Edits to a minibinder against a Burkholderiales thioredoxin domain-containing protein

The target is a thioredoxin domain-containing protein from Burkholderiales. Its binding site spans loops, a strand and neighbouring helices, and combines nonpolar side chains, exposed backbone and several arginines. All structures and binding effects described here are computed, and none has been measured in a laboratory.

Target sequence: MLSLCAPLAAALEIVPFSAEALAQAQRADAPIALHFHSKSCGTCRLQAKAFEAMRADTGLALTLLVVDFDEDRETSRAFRVMAPGALIVLRGSVERARLLGVVEPERLRAALRSAL

Starting binder, 89 residues: GGSYNEEYRRQVRRLTRIVRRALRRNPGDKRRALVDAQVEILREMGDELEPSNIKSAVRYLVEELAGDDEEEISDEMVEDAYEEAARAA

Backbone model:
């Protein structure tokens, strides 16, 4: 009975940021992304809608960690993120892409794929 | 890397230049520097950055470039400065 494990490898997972999740991806040299989100940010809402639609895209096998920009200034400073609406894409500890204010789904998808 | 990083780097360079200039023109006066920086950002980049982007970026850069020799910049200070800058821009 191995069918239950396959979907996790093929789909974008969107979860709240945790330092543990980031550290696990770094240790595994795994693709992972950070979305810095604020409730007062219209750009962030459009980006979040695009990411949610991408969950149906088989082949985007990475985790997107949603950082609460309003409540988690420590993470924002650690990544030198100055504003909400930023997307950082990593493979393990290596940064592959960094965007601010981009809402176009194809550009966001291309950035996410840069870590695969 | 590629093109996604180039746009971000250009945005950061322009924002940093504007804030650094505002700090040089207003030594010891973070409130005035916040206003002056946000006026310039609204004039140069207002069609590509939302108010929340501008306020967050200016707070970040003032704290990074001026150091933390004195008190921190409060959310209220940034908001008040933005409102003044928006009227002036």
């Amino acid at each position: 009975m191995l069918s239950l494990c396959a979907p996790l490898a093929a789909a974008l997972e969107i979860v709240p940021f945790s330092a543990e999740a980031l550290a696990q991806a770094q240790r595994a040299d795994a693709p992972i992304a950070l979305h810095f989100h604020s409730k007062s940010c219209g750009t962030c809402r459009l980006q979040a809608k695009a990411f949610e639609a991408m969950r149906a895209d088989t082949g985007l096998a990475l985790t997107l960690l949603v950082v609460d920009f309003d409540e988690d200034r420590e993470t924002s400073r650690a990544f030198r993120v100055m504003a909400p609406g930023a997307l950082i894409v990593l493979r393990g500890s290596v940064e592959r892409a960094r965007l601010l204010g981009v809402v176009e789904p194809e550009r966001l998808r291309a950035a996410l794929r840069s870590a695969l | 890397g590629g093109s996604y990083n180039e746009e971000y780097r250009r945005q950061v360079r322009r924002l940093t230049r504007i804030v650094r200039r505002a700090l040089r023109r207003n030594p010891g006066d973070k409130r005035r520097a916040l206003v002056d920086a946000q006026v310039e950002i609204l004039r140069e980049m207002g069609d590509e950055l939302e108010p929340s982007n501008i306020k967050s970026a200016v707070r970040y850069l003032v704290e990074e470039l001026a150091g933390d020799d004195e008190e921190e910049i409060s959310d209220e200070m940034v908001e008040d400065a933005y409102e003044e800058a928006a009227r002036a821009a």

In the starting design, the binder's first helix lays Tyr4 and Tyr8 along target residues Ala97 to Leu100. Binder Glu50, in a loop, hydrogen-bonds to target Gly42 and Thr43, and the binder's third helix covers target Arg80 to Pro84. This design is the first lead.

Design 1. With arginine in place of Tyr8, the binder is predicted to bind the target less strongly. In the first helix, the tyrosine rests against target Arg98, Leu99 and Leu100, whereas the arginine variant cannot be placed reliably. A positive charge probably suits this patch of leucines and arginine less well than an aromatic ring. Tyr8 stays.

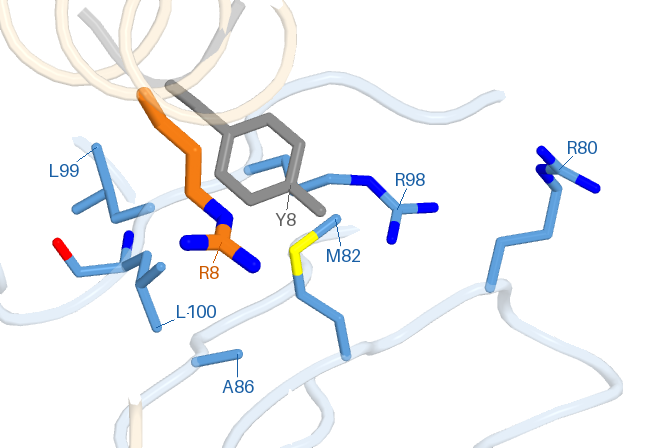
Arginine (orange, new) in place of binder Tyr8 (gray, old), overlaid on the earlier pose, with target residues in blue, including Arg98, Leu99 and Leu100. Here and below, any dashes link polar atoms that lie close in one sampled model; the discussion ignores those that don't recur across predictions.

Design 2. According to the structural model, aspartate in place of Glu50 greatly increases binding. Both loop residues hydrogen-bond to the backbone of target Gly42 and Thr43 and to the Thr43 side chain, although aspartate gives up the packing against Thr43. Elsewhere, binder Gln11 gains a hydrogen bond to the target Leu100 backbone, and binder Ser52 meets target Cys41. The shorter side chain may let the binder settle closer. This design becomes the current lead.

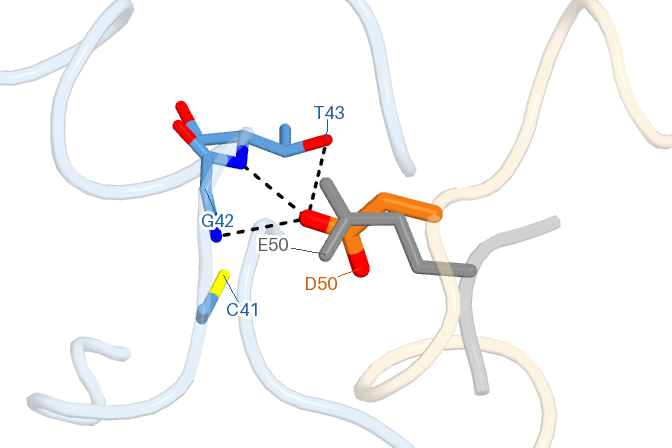
Aspartate in place of binder Glu50, with target Cys41, Gly42 and Thr43.

Design 3. There is reason to expect that arginine in place of Tyr60 makes binding weaker. In the current lead, this third-helix tyrosine contacts target Met82. Arginine keeps that contact, reaches target Phe69 and Arg73, and hydrogen-bonds to Ser76 and the Val81 backbone. Its charge lies close to that of Arg73, however, and repulsion may outweigh the added contacts. The edit is dropped.

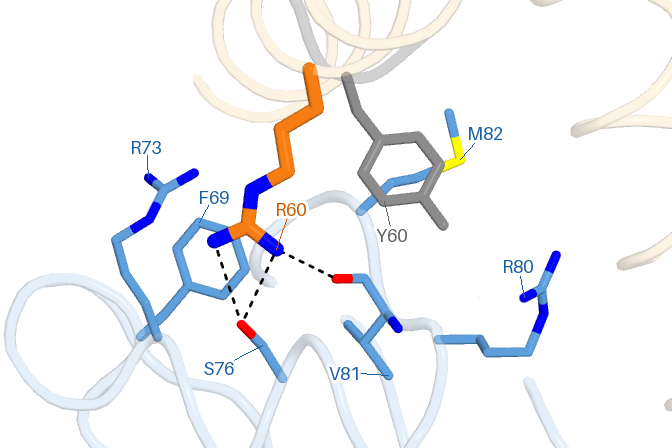
Arginine in place of binder Tyr60, with target Phe69, Arg73, Ser76, Val81 and Met82.

Design 4. Glutamine in place of Asn53, together with threonine in place of Ser74, appears to improve predicted binding greatly. In the third helix, glutamine keeps asparagine's hydrogen bond to the target Pro84 backbone, and its longer chain adds packing against Thr43, Ala83 and Pro84. Binder loop position 74 has no lasting target contact with either residue. Glutamine is thus the likelier cause, though it is not tested alone. Both edits enter the current lead.

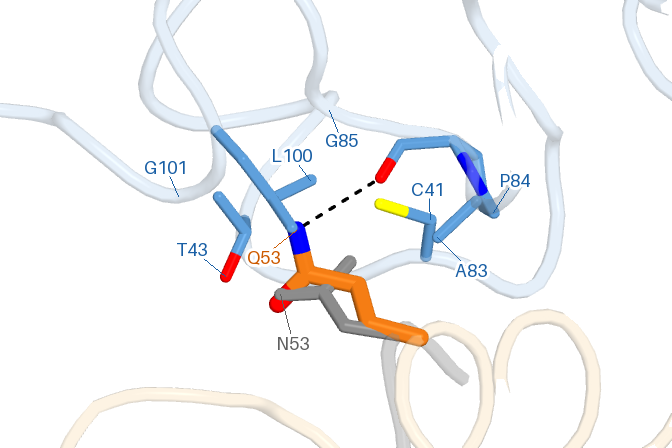
Glutamine in place of binder Asn53, with target Thr43, Ala83 and Pro84.

Design 5. If histidine is put in place of Asp50, the binder is expected to bind less strongly. Histidine lies against target Cys41 and Gly42 and still bonds to the Gly42 backbone, but the hydrogen bonds to Thr43 disappear. A compact carboxylate seems the better partner for this cluster of hydrogen-bond donors. Asp50 stays.

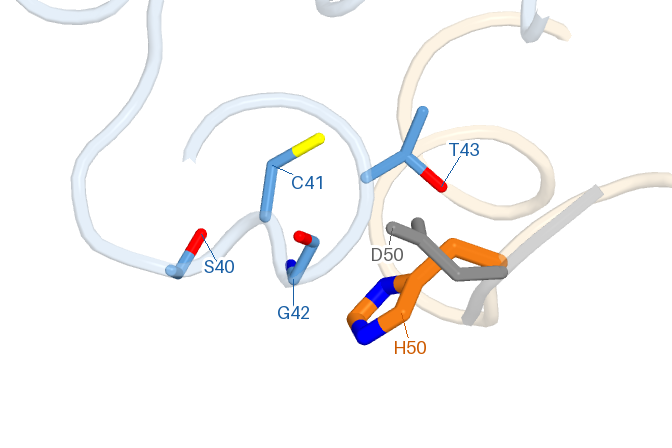
Histidine in place of binder Asp50, with target Ser40, Cys41, Gly42 and Thr43.

Design 6. In the structural model, glycine in place of Ser52 with isoleucine in place of Tyr60 decreases binding. Both sit in the third helix. Glycine loses serine's contact with target Cys41 and only grazes Ser40 and Pro84; it also tends to destabilize helices. Isoleucine keeps target Met82 but exchanges Arg80 and Val81 for Arg73. This design alone cannot separate the two effects, and neither edit is kept.

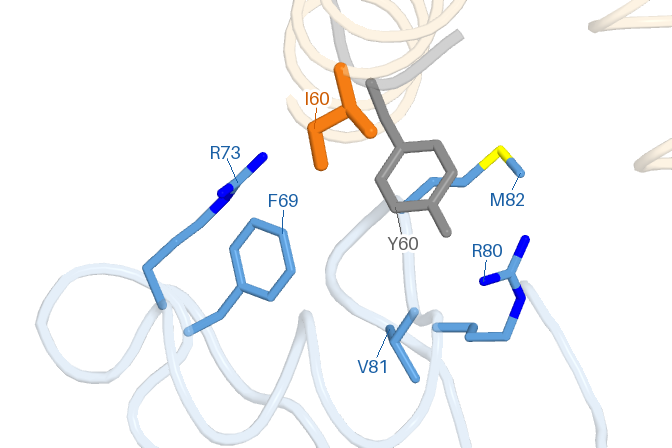
Isoleucine in place of binder Tyr60, with target Arg73, Arg80, Val81 and Met82.

Design 7. Leucine in place of Tyr8, with glutamate in place of Asp75, is expected to make binding weaker. Leucine still touches target Arg98 and Leu100 but misses Leu99, while binder position 75, in the fourth helix, engages the target in neither form. The loss plausibly reflects leucine covering less of the strand than the broad ring does. The current lead stands.

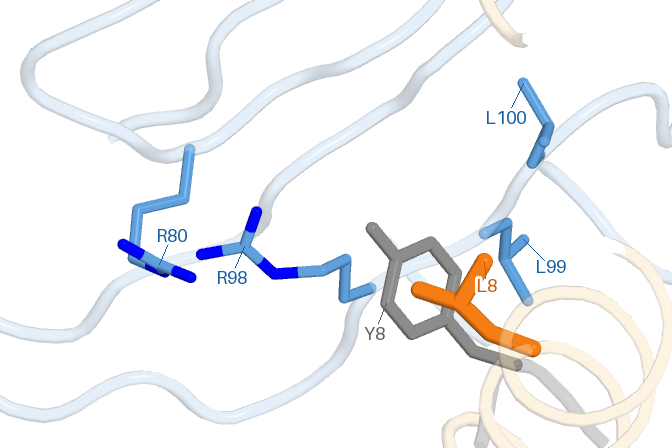
Leucine in place of binder Tyr8, with target Arg80, Arg98, Leu99 and Leu100.

Design 8. Threonine in place of Glu7 and alanine in place of Gln11 together appear to impair predicted binding. The first helix loses the salt bridge from Glu7 to target Arg107 and the hydrogen bond from Gln11 to the target Leu100 backbone, as the shorter replacements scarcely reach those partners. A new bond from binder Tyr8 to the target Arg80 backbone does not seem to compensate. Either loss could be responsible, and both edits are dropped.

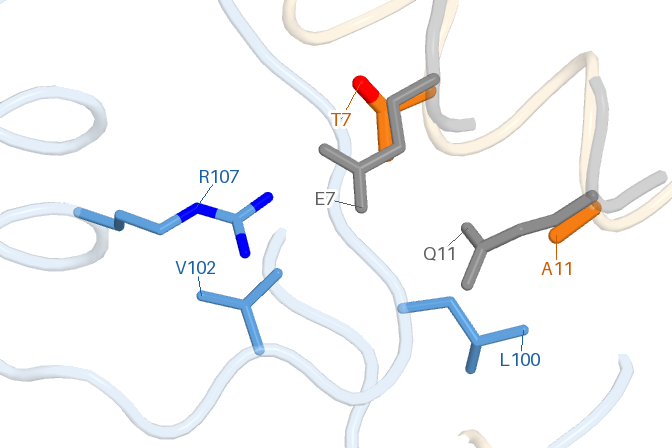
Threonine and alanine in place of binder Glu7 and Gln11, with target Leu100, Val102 and Arg107.

Design 9. Given aspartate in place of Asn5 and lysine in place of Arg59, the binder is predicted to bind about as strongly as before. In the first helix, Asn5 only brushes target Ala97 and Arg98, and aspartate brings a negative charge near target Glu95. In the third helix, lysine leaves a positive charge beside target Arg73, just as arginine does. Neither edit adds a favorable contact, and neither is kept.

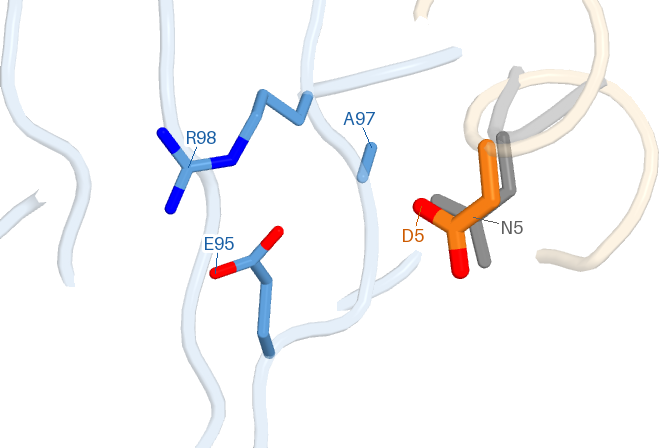
Aspartate in place of binder Asn5, with target Glu95, Ala97 and Arg98.

Design 10. According to the model, methionine in place of Tyr4 with valine in place of Ser56 sharply decreases binding. Tyr4 lies against target Ala97, Leu99, Ala110 and Ala111 and bonds to the Ala110 backbone, while Ser56 fits against target Phe69 and Ala83. The variant has no dependable bound arrangement, so its contacts are unknown. Loss of the first-helix ring, crowding under the third helix, or both may be responsible. The edits are dropped.

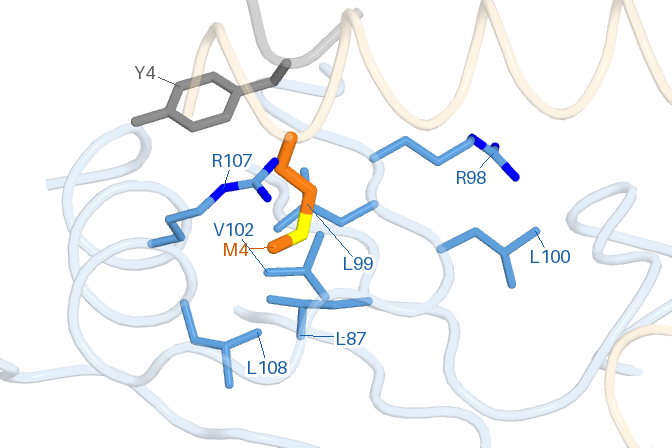
Methionine in place of binder Tyr4, overlaid on the earlier pose, with target Leu99, Arg107 and Leu108.

Design 11. There is reason to expect that valine in place of Leu49, with asparagine in place of Asp75, makes binding much weaker. The loop leucine reaches target Leu100, a contact the shorter valine cannot maintain. Binder position 75 again has no persistent partner on the target. The lost nonpolar contact is the more direct explanation, although an indirect effect of asparagine remains possible. The current lead stands.

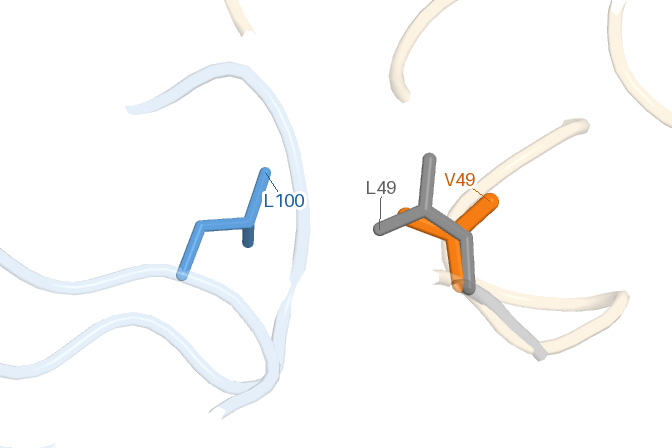
Valine in place of binder Leu49, with target Leu100.

Design 12. Tryptophan in place of Gln53 appears to impair predicted binding severely. Glutamine fits among target Thr43, Ala83 and Pro84 and bonds to the Pro84 backbone. With tryptophan, the binder's placement becomes uncertain, which suggests that the rigid double ring is too large for this space. Gln53 stays.

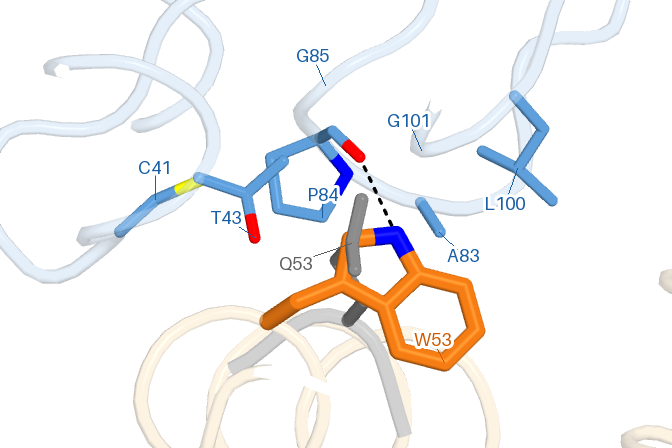
Tryptophan in place of binder Gln53, with target Thr43, Ala83, Pro84 and Leu100.

Design 13. If tyrosine is put in place of Glu79, the binder is expected to bind about as strongly as the current lead. Neither side chain at this fourth-helix position holds a contact with the target, which probably explains why exchanging a charge for a ring matters so little. The edit is not carried forward.

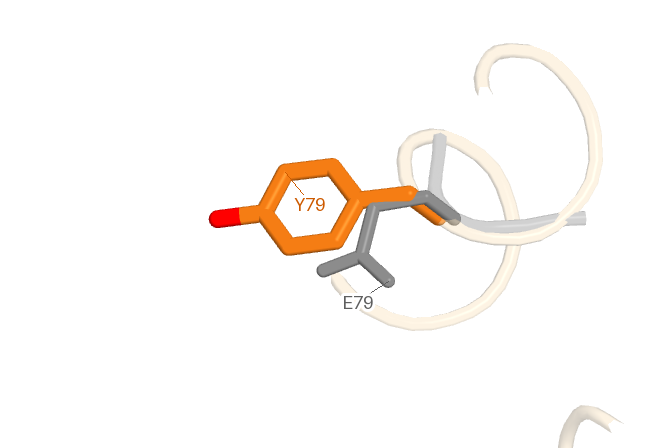
Tyrosine in place of binder Glu79, with no target residue near enough to be drawn.

Design 14. As modelled, tyrosine in place of Val12 with isoleucine in place of Ser52 leaves binding essentially unaffected. Tyrosine, like valine, meets target Met82 from the first helix, and isoleucine adds target Ser40 and Pro84 to the existing Cys41 contact. Nearby packing shifts: binder Tyr8 and Leu15 gain contact with Met82 as binder Leu61 loses it, and binder Tyr4 trades target Leu99 for Ser114. These gains and losses may cancel. Neither edit is kept.

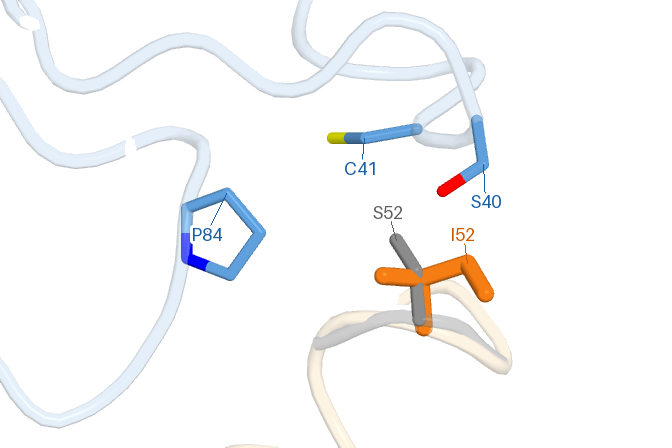
Isoleucine in place of binder Ser52, with target Ser40, Cys41 and Pro84.

Design 15. Isoleucine in place of Ser56 is expected to make binding much weaker. It keeps the contact with target Phe69 but shifts from Ala83 to Pro84. The adjacent binder Ala57 loses both its packing and its backbone-to-backbone hydrogen bond with target Met82. The branched side chain probably props the third helix away from that loop, a cost that new hydrogen bonds to target Ser40, Thr43 and Arg80 do not offset. Ser56 stays.

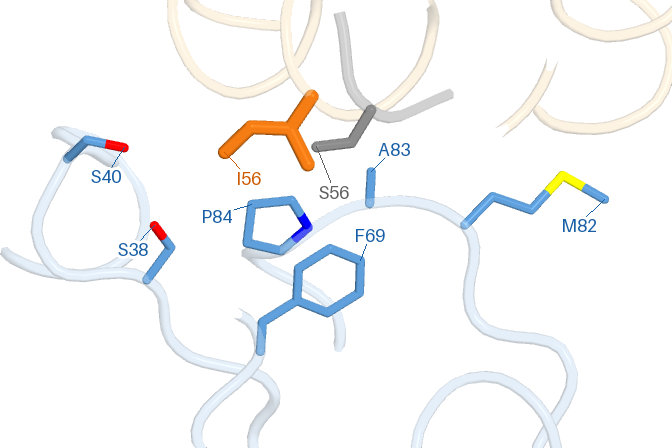
Isoleucine in place of binder Ser56, with target Phe69, Met82, Ala83 and Pro84.

Design 16. Aspartate in place of Leu15 appears to impair computed binding greatly. Either residue makes only glancing contact with target Met82, so direct contacts explain little. Binder Leu61 loses its packing against Met82, although new contacts form with target Cys41 and Thr43. A charge at this first-helix position may disturb the nonpolar packing that arranges the binder's helices around the methionine. The edit is dropped.

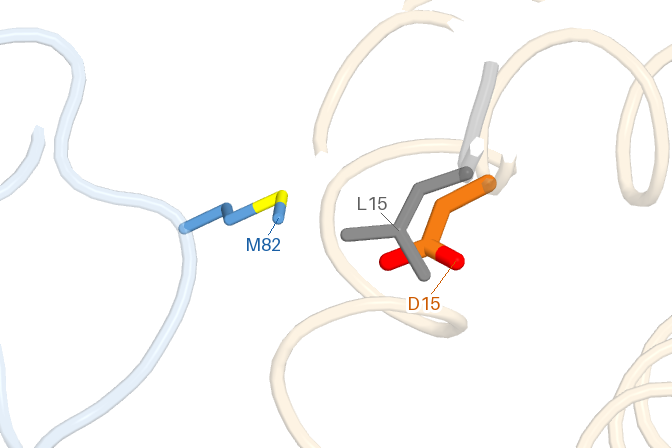
Aspartate in place of binder Leu15, with target Met82.

Design 17. With isoleucine in place of Tyr60 as its only edit, the binder is predicted to bind about as strongly as before. Contacts with target Arg80 and Val81 are lost, but Met82 remains covered, and binder Ser56 gains a hydrogen bond to its backbone. The ring therefore seems dispensable. This points to glycine at binder position 52, alone or in combination, as the liability in design 6. The current lead keeps Tyr60.

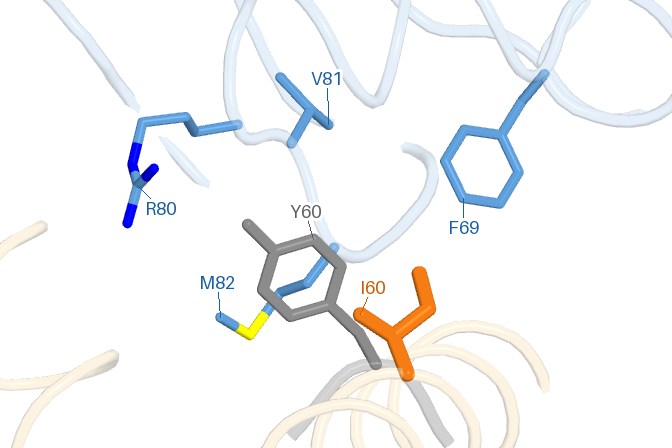
Isoleucine in place of binder Tyr60, with target Phe69, Arg80, Val81 and Met82.

Design 18. According to the structural model, leucine in place of Arg59 with alanine in place of Asp75 leaves binding largely unaffected. Leucine removes the positive charge near target Arg73 but forms no stable contact of its own, and position 75 remains off the interface. Any repulsion from binder Arg59 thus seems minor. Neither edit is kept.

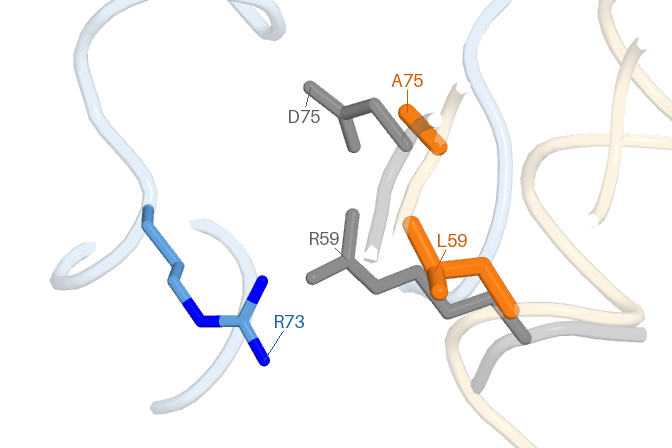
Leucine and alanine in place of binder Arg59 and Asp75, with target Arg73.

Design 19. There is reason to expect that tryptophan in place of Tyr4, with isoleucine in place of Gln53, makes binding neither appreciably stronger nor weaker. Tryptophan retains tyrosine's packing partners and adds target Arg107, but loses the bond to the Ala110 backbone. Isoleucine keeps target Thr43 and Ala83, gives up Pro84 and its hydrogen bond, and reaches Leu100, which binder Leu49 releases. New packing may balance the lost bonds, or one edit may mask the other. The current lead stands.

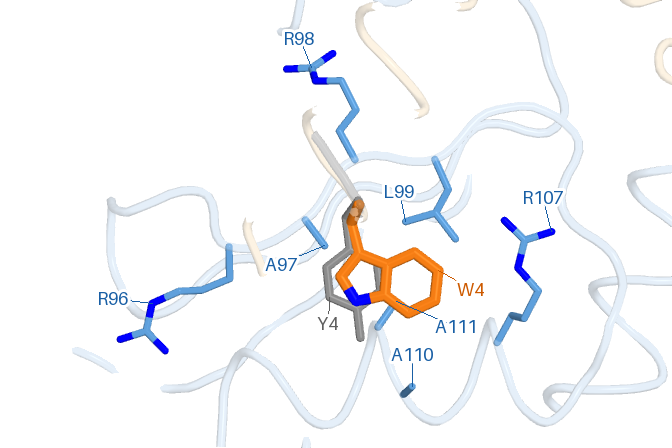
Tryptophan in place of binder Tyr4, with target Ala97, Leu99, Arg107, Ala110 and Ala111.

The best overall is design 4, which carries aspartate in place of Glu50, glutamine in place of Asn53 and threonine in place of Ser74. Its interface is modelled with confidence, and it is predicted to bind far more strongly than the starting design.

Final binder sequence: GGSYNEEYRRQVRRLTRIVRRALRRNPGDKRRALVDAQVEILREMGDELDPSQIKSAVRYLVEELAGDDEEEITDEMVEDAYEEAARAA

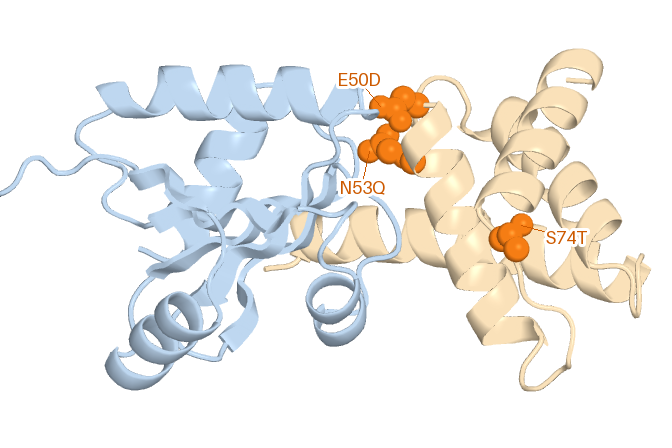
The final complex, with the target pale blue, the binder pale orange and the side chains that differ from the start as orange spheres.

Against this target, the predictions favor closely sized polar side chains that bond to exposed backbone. At binder position 50, aspartate suits target Gly42 and Thr43 better than glutamate or histidine. At position 53, glutamine combines packing with a bond to target Pro84, and isoleucine is tolerated in a paired edit. A small residue at position 56 appears to preserve the backbone bond between binder Ala57 and target Met82.

The predictions also favor nonpolar cover over target Met82 and the Ala97 to Leu100 strand. On the binder, this means aromatic rings at positions 4 and 8, leucines at 15 and 49, and uncharged packing residues at 12, 60 and 61. Binder Glu7 and Gln11 are best retained together, and position 52 accepts serine or isoleucine. The evidence for positions 4, 7, 11, 12, 49 and 52 comes from paired edits, and that for 61 from contacts alone.

The binder edits to avoid, as modelled, are arginine at 8 or 60, aspartate at 15, tryptophan at 53, branched bulk at 56 and probably glycine at 52. The edits tried at positions 5, 59, 75 and 79 offer no predicted gain.